How does a small protein grip a surface that is both aromatic and positively charged? That is the problem posed by this site on an RNA-binding S4 domain-containing protein, where beta strands display tyrosine and phenylalanine rings among lysines and arginines, with polar loops alongside. Any polar group that a binder covers gives up water and needs a new partner in return.

The target sequence is: MMLRLDRAVVRLIGTSYKEASELIAKGGVIINGRVDSRPWRFLNSGYYFVKVHGHGRYKFAVKGGNLTKIKRKVGVKYESVE

The starting design, a 91-residue minibinder, is: DKEKIENVEDLIDAFQMILSQKSKFNGEEAKNNIENIEGKAKEIGDKKLLKKVKKLKKKIFKGKVTSKKEYKKGMKELLKEAKKLLKKLKQ

Structure prediction before any mutation:
Amino acid sequence: MMLRLDRAVVRLIGTSYKEASELIAKGGVIINGRVDSRPWRFLNSGYYFVKVHGHGRYKFAVKGGNLTKIKRKVGVKYESVE
Amino acid sequence: DKEKIENVEDLIDAFQMILSQKSKFNGEEAKNNIENIEGKAKEIGDKKLLKKVKKLKKKIFKGKVTSKKEYKKGMKELLKEAKKLLKKLKQ
Repeated sequence: MMLRLDRAVVRLIGTSYKEASELIAKGGVIINGRVDSRPWRFLNSGYYFVKVHGHGRYKFAVKGGNLTKIKRKVGVKYESVE
Repeated sequence: DKEKIENVEDLIDAFQMILSQKSKFNGEEAKNNIENIEGKAKEIGDKKLLKKVKKLKKKIFKGKVTSKKEYKKGMKELLKEAKKLLKKLKQ
């Protein structure tokens, strides 16, 4: 099972799929230092750094299509989301 | 630059998380991780750090890194470089 970027953004910022897809498409999501405008992009297993315009910075792991260990930047430190 | 410091701290966290993993070596995961690390290193813009990241990336993609020991050794070297950079940025 593969995790799509748009579903990851929905999980990170708590928005609709439509809003997540639009945000990604207009360049509002920077993944690992590069803009990725493909809401359908799959996220392979690994560790990710994401900036979401208007929402902040996140880091997380993907294992077997699951989004885990989500942390959001709060001040100067990352804190667990869950 | 505060943003640059934060990005270097993010890499340090990622290296430490990879170094703490107990799972067996997985070459596909290593390829994905080093690509993600390269992306953050490019965002940081430090030439020495990026050069070392690209060197490890080449080894991973050419299949020259085949064990957890070799993978973690590469990550330790990157962590050391990132910590040196962080110290310089905070002076």

Nothing here has been measured, and every structure and outcome comes from computational prediction.

In the starting model, the binder's first helix lies against target Tyr47, Phe49 and Tyr78 and pairs its acidic side chains with nearby basic ones. Its second helix forms hydrogen bonds around target Asn32 and along the stretch from Asn44 to Tyr48. Each round makes one or two swaps in the parent, meaning the best design so far, and a variant replaces the parent only if it fares better.

Round 1 makes the swap Asp10Thr in the first helix, where the aspartate rests against target Phe49 and Tyr78 and hydrogen bonds to the latter. Predicted binding is weaker, and the swap is dropped. The variant cannot be placed reliably on the target, so its contacts are unknown, but a branched, neutral threonine may be a poor partner for the tyrosine hydroxyl.

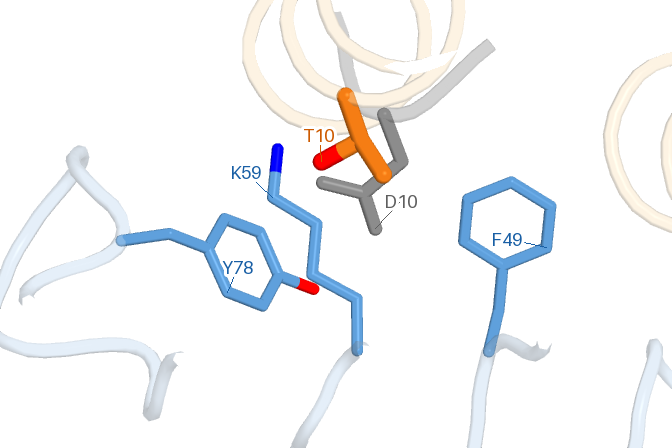
Asp10Thr is shown with target Phe49, Lys59 and Tyr78, with the old side chain in gray, the new one in orange and target residues in blue. Dashes in these pictures mark polar contacts in a single prediction; the text follows the consensus of the predictions, so the two can differ.

Round 2 combines Asp10Glu, at that same aromatic contact, with Asn7Gly, which removes a first-helix side chain that only grazes target Arg57. The pair is predicted to destabilize the complex and is set aside. No dependable binding geometry emerges. Glutamate keeps the charge but may carry it too far out, and glycine tends to loosen helices, so either could be responsible.

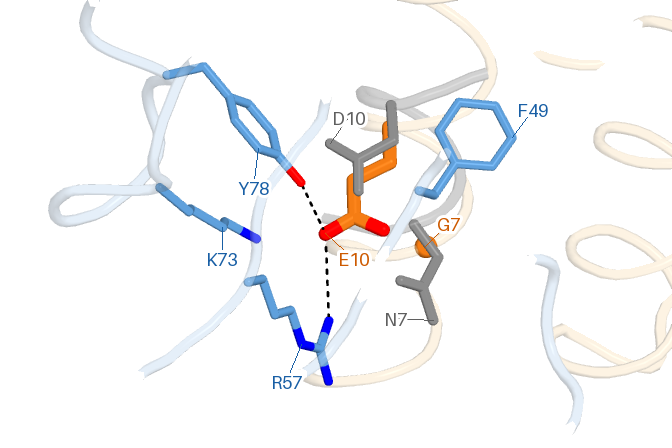
Asp10Glu and Asn7Gly appear with target Phe49, Arg57, Lys73 and Tyr78.

Round 3 moves to the second helix with Ile37Ala and Lys42Glu. The isoleucine has no lasting contact with the target, while the lysine sits near another positive charge, target Arg34. The modelled interaction gets stronger, and this variant becomes the parent. Ala37 still makes no steady contact, but Glu42 forms a salt bridge with Arg34, as does binder Glu38. Binder Asn32 also settles against target Asn44, while binder Glu29 loses its salt bridge to target Lys63. Turning repulsion into attraction is a plausible explanation, although neither swap is tested alone.

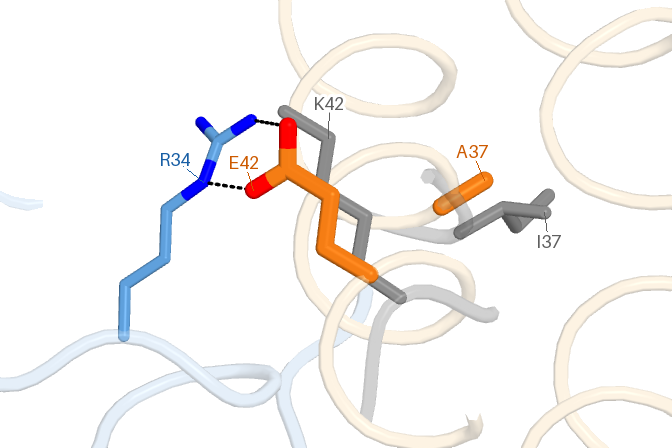
Lys42Glu and Ile37Ala are drawn with target Arg34.

Round 4 tries Gly39Lys, where the second helix brushes target Asn32, Gly33 and Arg34. The result is a predicted loss, so glycine stays. The variant's position is uncertain, but a long cationic side chain could crowd this loop and repel its arginine.

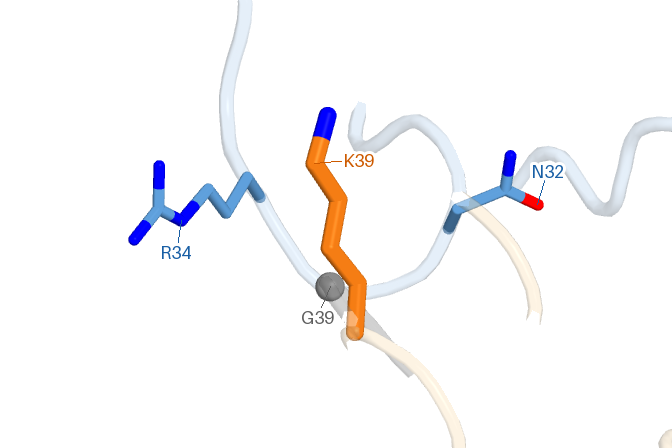
Gly39Lys is shown beside target Asn32 and Arg34.

Round 5 changes both helices, with Met17Leu and Glu29Gln. The methionine lies against target Tyr47 and the glutamate against target Ser45. This variant is expected to be a much weaker binder and is discarded. Without a trustworthy model of the complex, the cause could be leucine's branched shape beside the ring, the loss of a negative charge, or both.

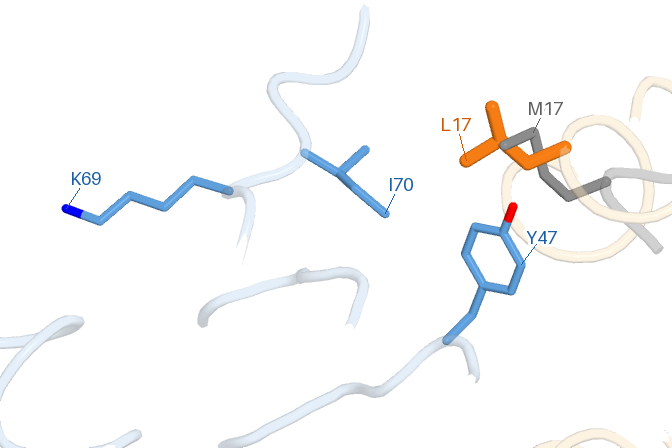
Met17Leu appears with target Tyr47, Lys69 and Ile70.

Round 6 tests Asn33Thr in the second helix, where the asparagine hydrogen bonds to the backbone of target Tyr47. Predicted binding is far weaker, and the parent stands. No clear bound arrangement is found. Threonine's hydroxyl sits closer to the helix than the amide does and may fall short of the target backbone.

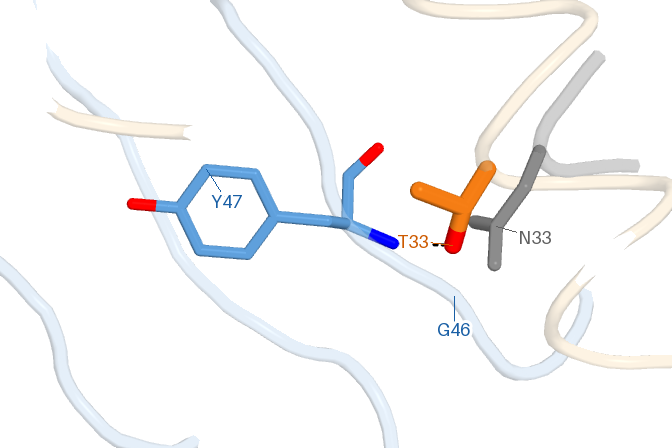
Asn33Thr is drawn next to target Gly46 and Tyr47.

Round 7 replaces the same backbone-bonding residue through Asn33Met. This too is a large predicted loss, with no reliable placement, and is dropped. Methionine has the length but cannot donate a hydrogen bond. Together, the two swaps suggest that this position needs both the reach and the polarity of the amide.

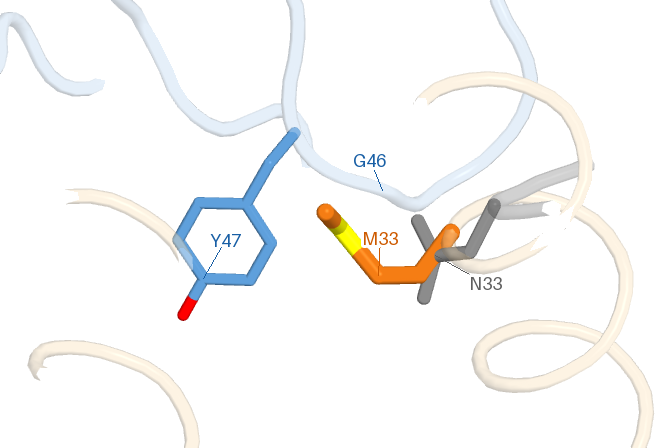
Asn33Met is shown with target Gly46 and Tyr47.

Round 8 makes Asn36Tyr, one helical turn along. The asparagine nestles against target Asn32 and Tyr48, hydrogen bonding to that Asn32 and to the backbone of target Tyr47. The modelled interaction gets weaker, so the asparagine is kept. The new contacts are unresolved, though a bulky ring seems unlikely to reproduce such a compact polar network.

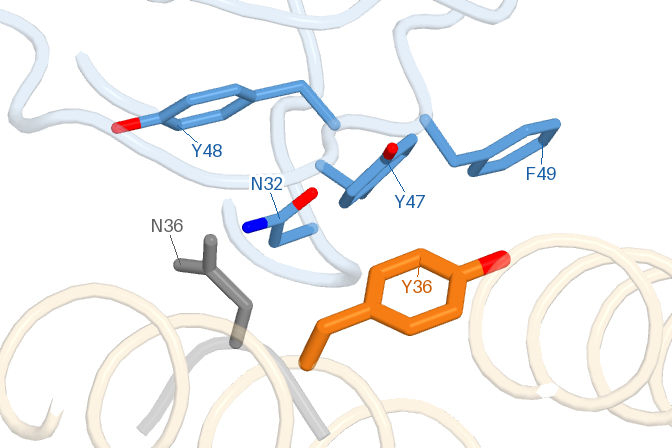
Asn36Tyr appears among target Asn32, Tyr47, Tyr48 and Phe49.

Round 9 introduces Glu29Tyr, at the second-helix residue that leans on target Ser45. The swap is predicted to destabilize the complex greatly and is not retained. The variant has no well-defined position on the target. Lost charge or added bulk might matter, but the parent's modest contact does not explain so large an effect.

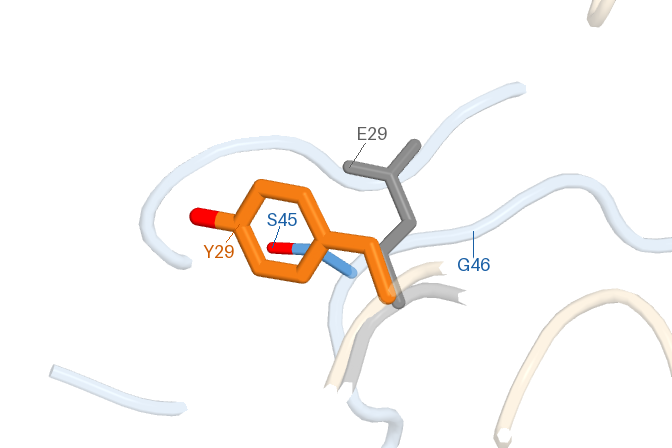
Glu29Tyr is drawn beside target Ser45 and Gly46.

Round 10 shortens a second-helix side chain with Glu43Asp. The glutamate lies over target Gly33 and forms a salt bridge with target Lys51. Predicted binding is weaker, leaving the parent unchanged. The complex is too uncertain to inspect, but since the charge is preserved, aspartate's shorter reach or lower helix propensity is the likely cause.

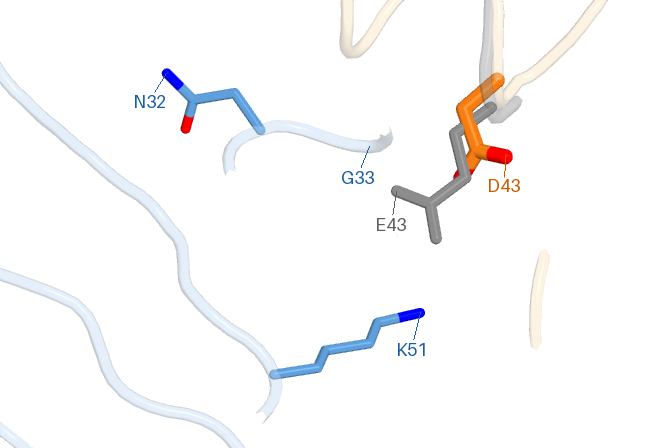
Glu43Asp is shown with target Asn32, Gly33 and Lys51.

Round 11 applies Asn32Leu to the binder's second helix. This asparagine touches target Asn44 and hydrogen bonds to target Tyr48 and to the backbone of Asn44 and Ser45. A large predicted loss follows, and the swap is discarded. No convincing complex is obtained. Leucine is similar in size but nonpolar, which points to the hydrogen bonds as the important feature.

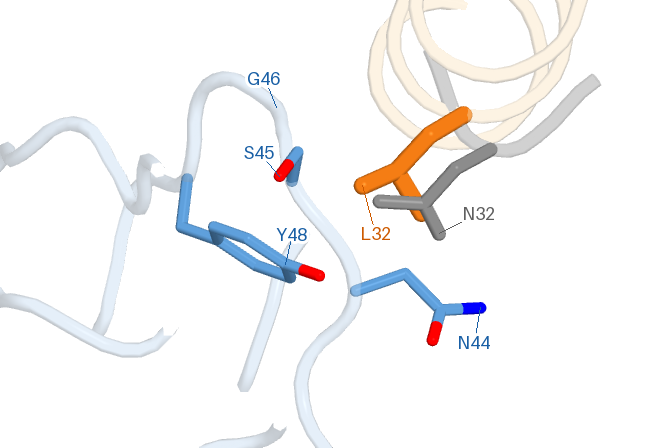
Binder Asn32Leu appears with target Asn44, Ser45, Gly46 and Tyr48.

Round 12 makes Asp13Asn in the first helix, where the aspartate forms a salt bridge with target Lys59. The modelled interaction gets much weaker, so aspartate stays. Although the variant's contacts cannot be read with confidence, the swap nearly preserves shape, suggesting that the charge is what counts.

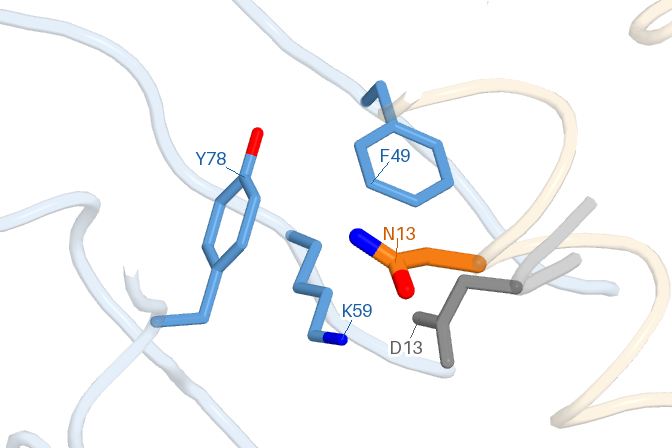
Asp13Asn is drawn with target Phe49, Lys59 and Tyr78.

Round 13 tries Ala37Pro, at a second-helix position with no persistent target contact. The variant is expected to be a far weaker binder and is dropped. It finds no settled position on the target. Proline lacks the backbone NH that a helix relies on and probably distorts the segment carrying binder Asn32, Asn33 and Asn36.

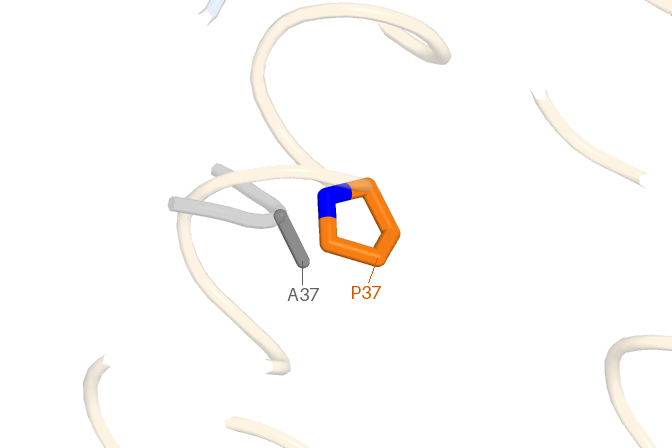
Ala37Pro is shown with no target residue close enough to draw.

Round 14 trims the second helix with Lys40Ala. In the parent, the lysine's backbone hydrogen bonds to the backbone of target Asn32. The swap is predicted to stabilize the complex greatly, and the variant becomes the parent. Alanine keeps the backbone bond. Binder Asn36 loses its hydrogen bond to target Asn32, but the first helix gains contacts: Glu6 rests on target Arg57, Asn7 hydrogen bonds to target Lys51, and Asp13 meets target Phe49. Removing a long positive side chain near Lys51 and Arg57 may let the binder seat better, and alanine also favors a helix.

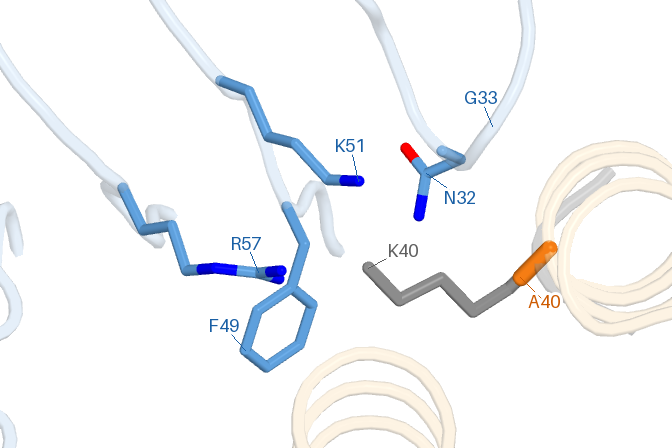
Lys40Ala appears with target Asn32, Gly33, Phe49, Lys51 and Arg57.

Round 15 tests Gly39Asn, at the glycine that skims target Asn32, Gly33 and Arg34. Predicted binding is much weaker, and glycine is retained. The asparagine lies against Arg34 and hydrogen bonds to it, binder Asn36 regains its bond to target Asn32, and binder Ala40 touches target Phe49. However, binder Glu3 loses its salt bridge to target Arg57, Asp13 its contact with Phe49, and Glu35 its backbone hydrogen bond to Arg34. As with lysine here, a side chain may push the binder out of position, at a cost that new local contacts do not repay.

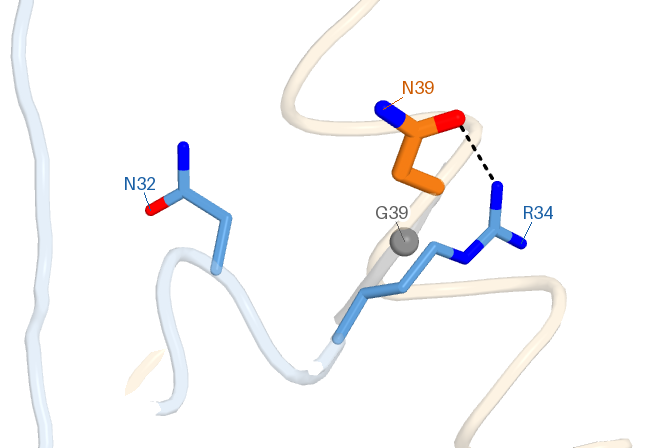
Gly39Asn is drawn beside target Asn32 and Arg34.

Round 16 pairs Glu3Asp with Asn33Leu. The glutamate, early in the first helix, forms salt bridges with target Lys51 and Arg57, and the asparagine bonds to the backbone of target Tyr47. The outcome is a large predicted loss, and neither swap is kept. The bound geometry is uncertain. Losing the amide fits the earlier results at position 33, so the cost of the shorter acid cannot be judged.

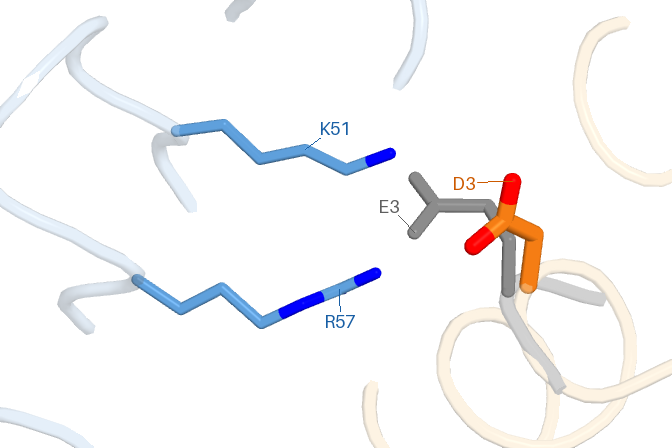
Glu3Asp is shown with target Lys51 and Arg57, with the variant overlaid on the parent's bound position.

Round 17 combines Glu3Gly, at those same salt bridges, with Asp10Trp. The aspartate now pairs with target Arg57 as well as contacting Phe49 and Tyr78. The modelled interaction gets far weaker, and the parent stands. No credible placement results. Removing two acids that face basic residues could account for this, as could forcing a large indole ring into the interface.

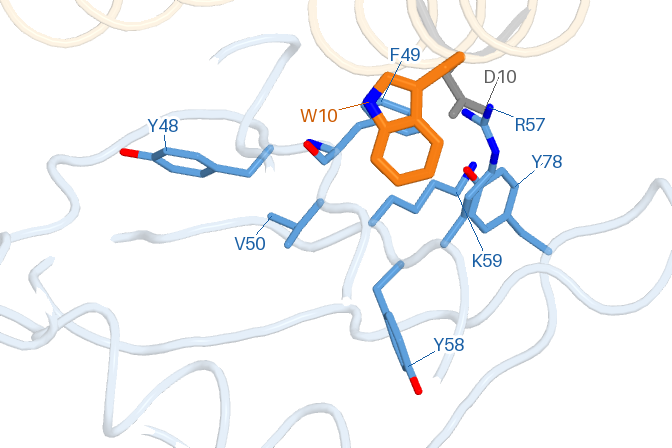
Asp10Trp, superimposed on the parent's bound position, appears with target residues including Phe49, Arg57, Lys59 and Tyr78.

Round 18 makes Glu3Gln and Met17Val, changing the partner of target Lys51 and Arg57 and a residue resting on target Tyr47. The variant is expected to be a much weaker binder and is set aside. Gln3 only grazes Lys51, with both salt bridges gone, while Val17 still touches Tyr47. Target Phe49 gains a contact with binder Ala40 and loses one with Asp13, and binder Glu35 loses its backbone bond to target Arg34. The missing charge is a likely contributor, but valine's smaller size and poor helix propensity may share the blame.

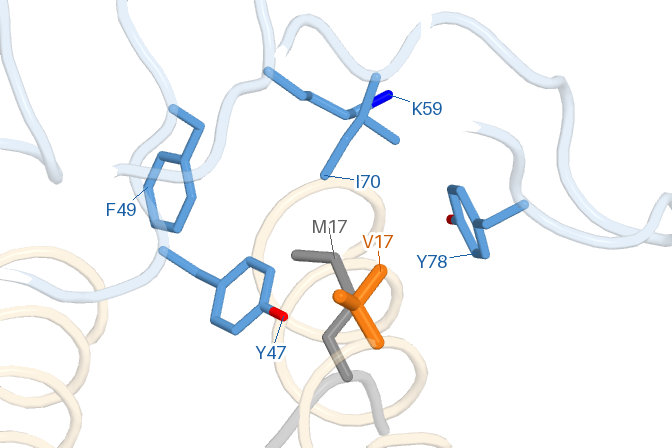
Met17Val is drawn with target Tyr47, Phe49, Lys59, Ile70 and Tyr78.

Round 19 introduces Gln21Glu in the loop between the first two helices, where the glutamine lies against target Tyr47. Predicted binding is stronger, and the swap is kept. The glutamate hydrogen bonds to Tyr47 and forms a salt bridge with target Lys63. The gain probably comes from adding a complementary charge with almost no change in shape.

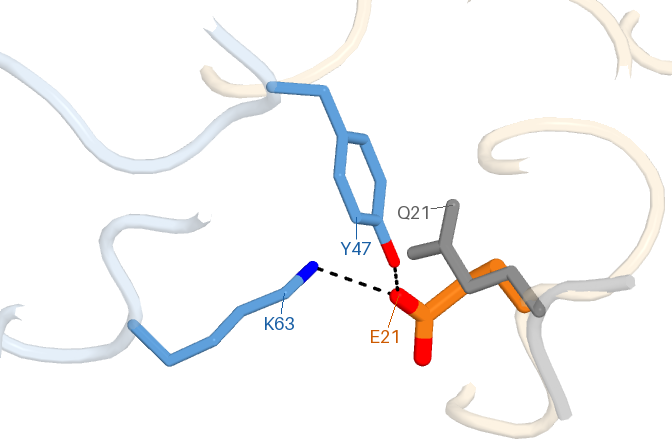
Gln21Glu is shown with target Tyr47 and Lys63.

The best design overall carries Gln21Glu, Ile37Ala, Lys40Ala and Lys42Glu, and is expected to be a much stronger binder than the starting design.

Its sequence is: DKEKIENVEDLIDAFQMILSEKSKFNGEEAKNNIENAEGAAEEIGDKKLLKKVKKLKKKIFKGKVTSKKEYKKGMKELLKEAKKLLKKLKQ

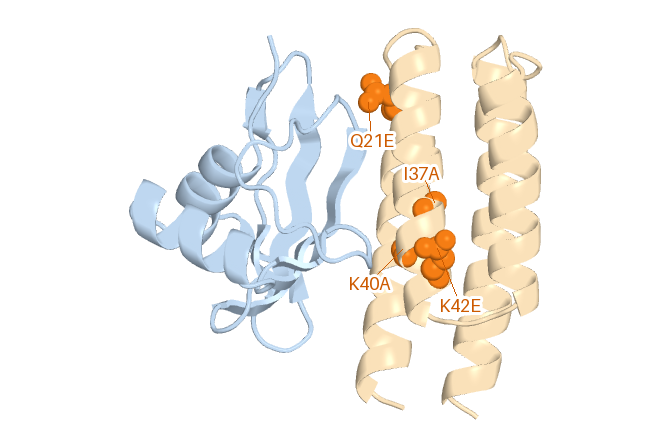
The whole final complex is shown with the target in pale blue, the binder in pale orange and the side chains that differ from the start as orange spheres.

The predictions favor a binder that meets this target's positive charges with well-placed acids. In the final, confidently modelled interface, binder Glu3, Glu6, Asp10 and Glu43 engage the group of target Lys51, Arg57 and Lys73. Asp13 pairs with target Lys59, Glu21 and Glu29 with target Lys63, and Glu38 and Glu42 with target Arg34. The choice of acid can matter too, with glutamate preferred to aspartate at position 43. Nonpolar Ala14, Met17 and Ile18 cover target Tyr47 and Phe49, although no round isolates their contribution.

On the second helix, the predictions favor asparagines at binder positions 32, 33 and 36 to hydrogen bond with the target backbone, glycine at 39 beside the target loop, and alanine over lysine at 40. They disfavor lysines near the target's basic residues, neutral replacements for the interface acids, hydrophobic or bulky substitutes for those asparagines, and proline within the helix, even at a position that makes no steady contact with the target.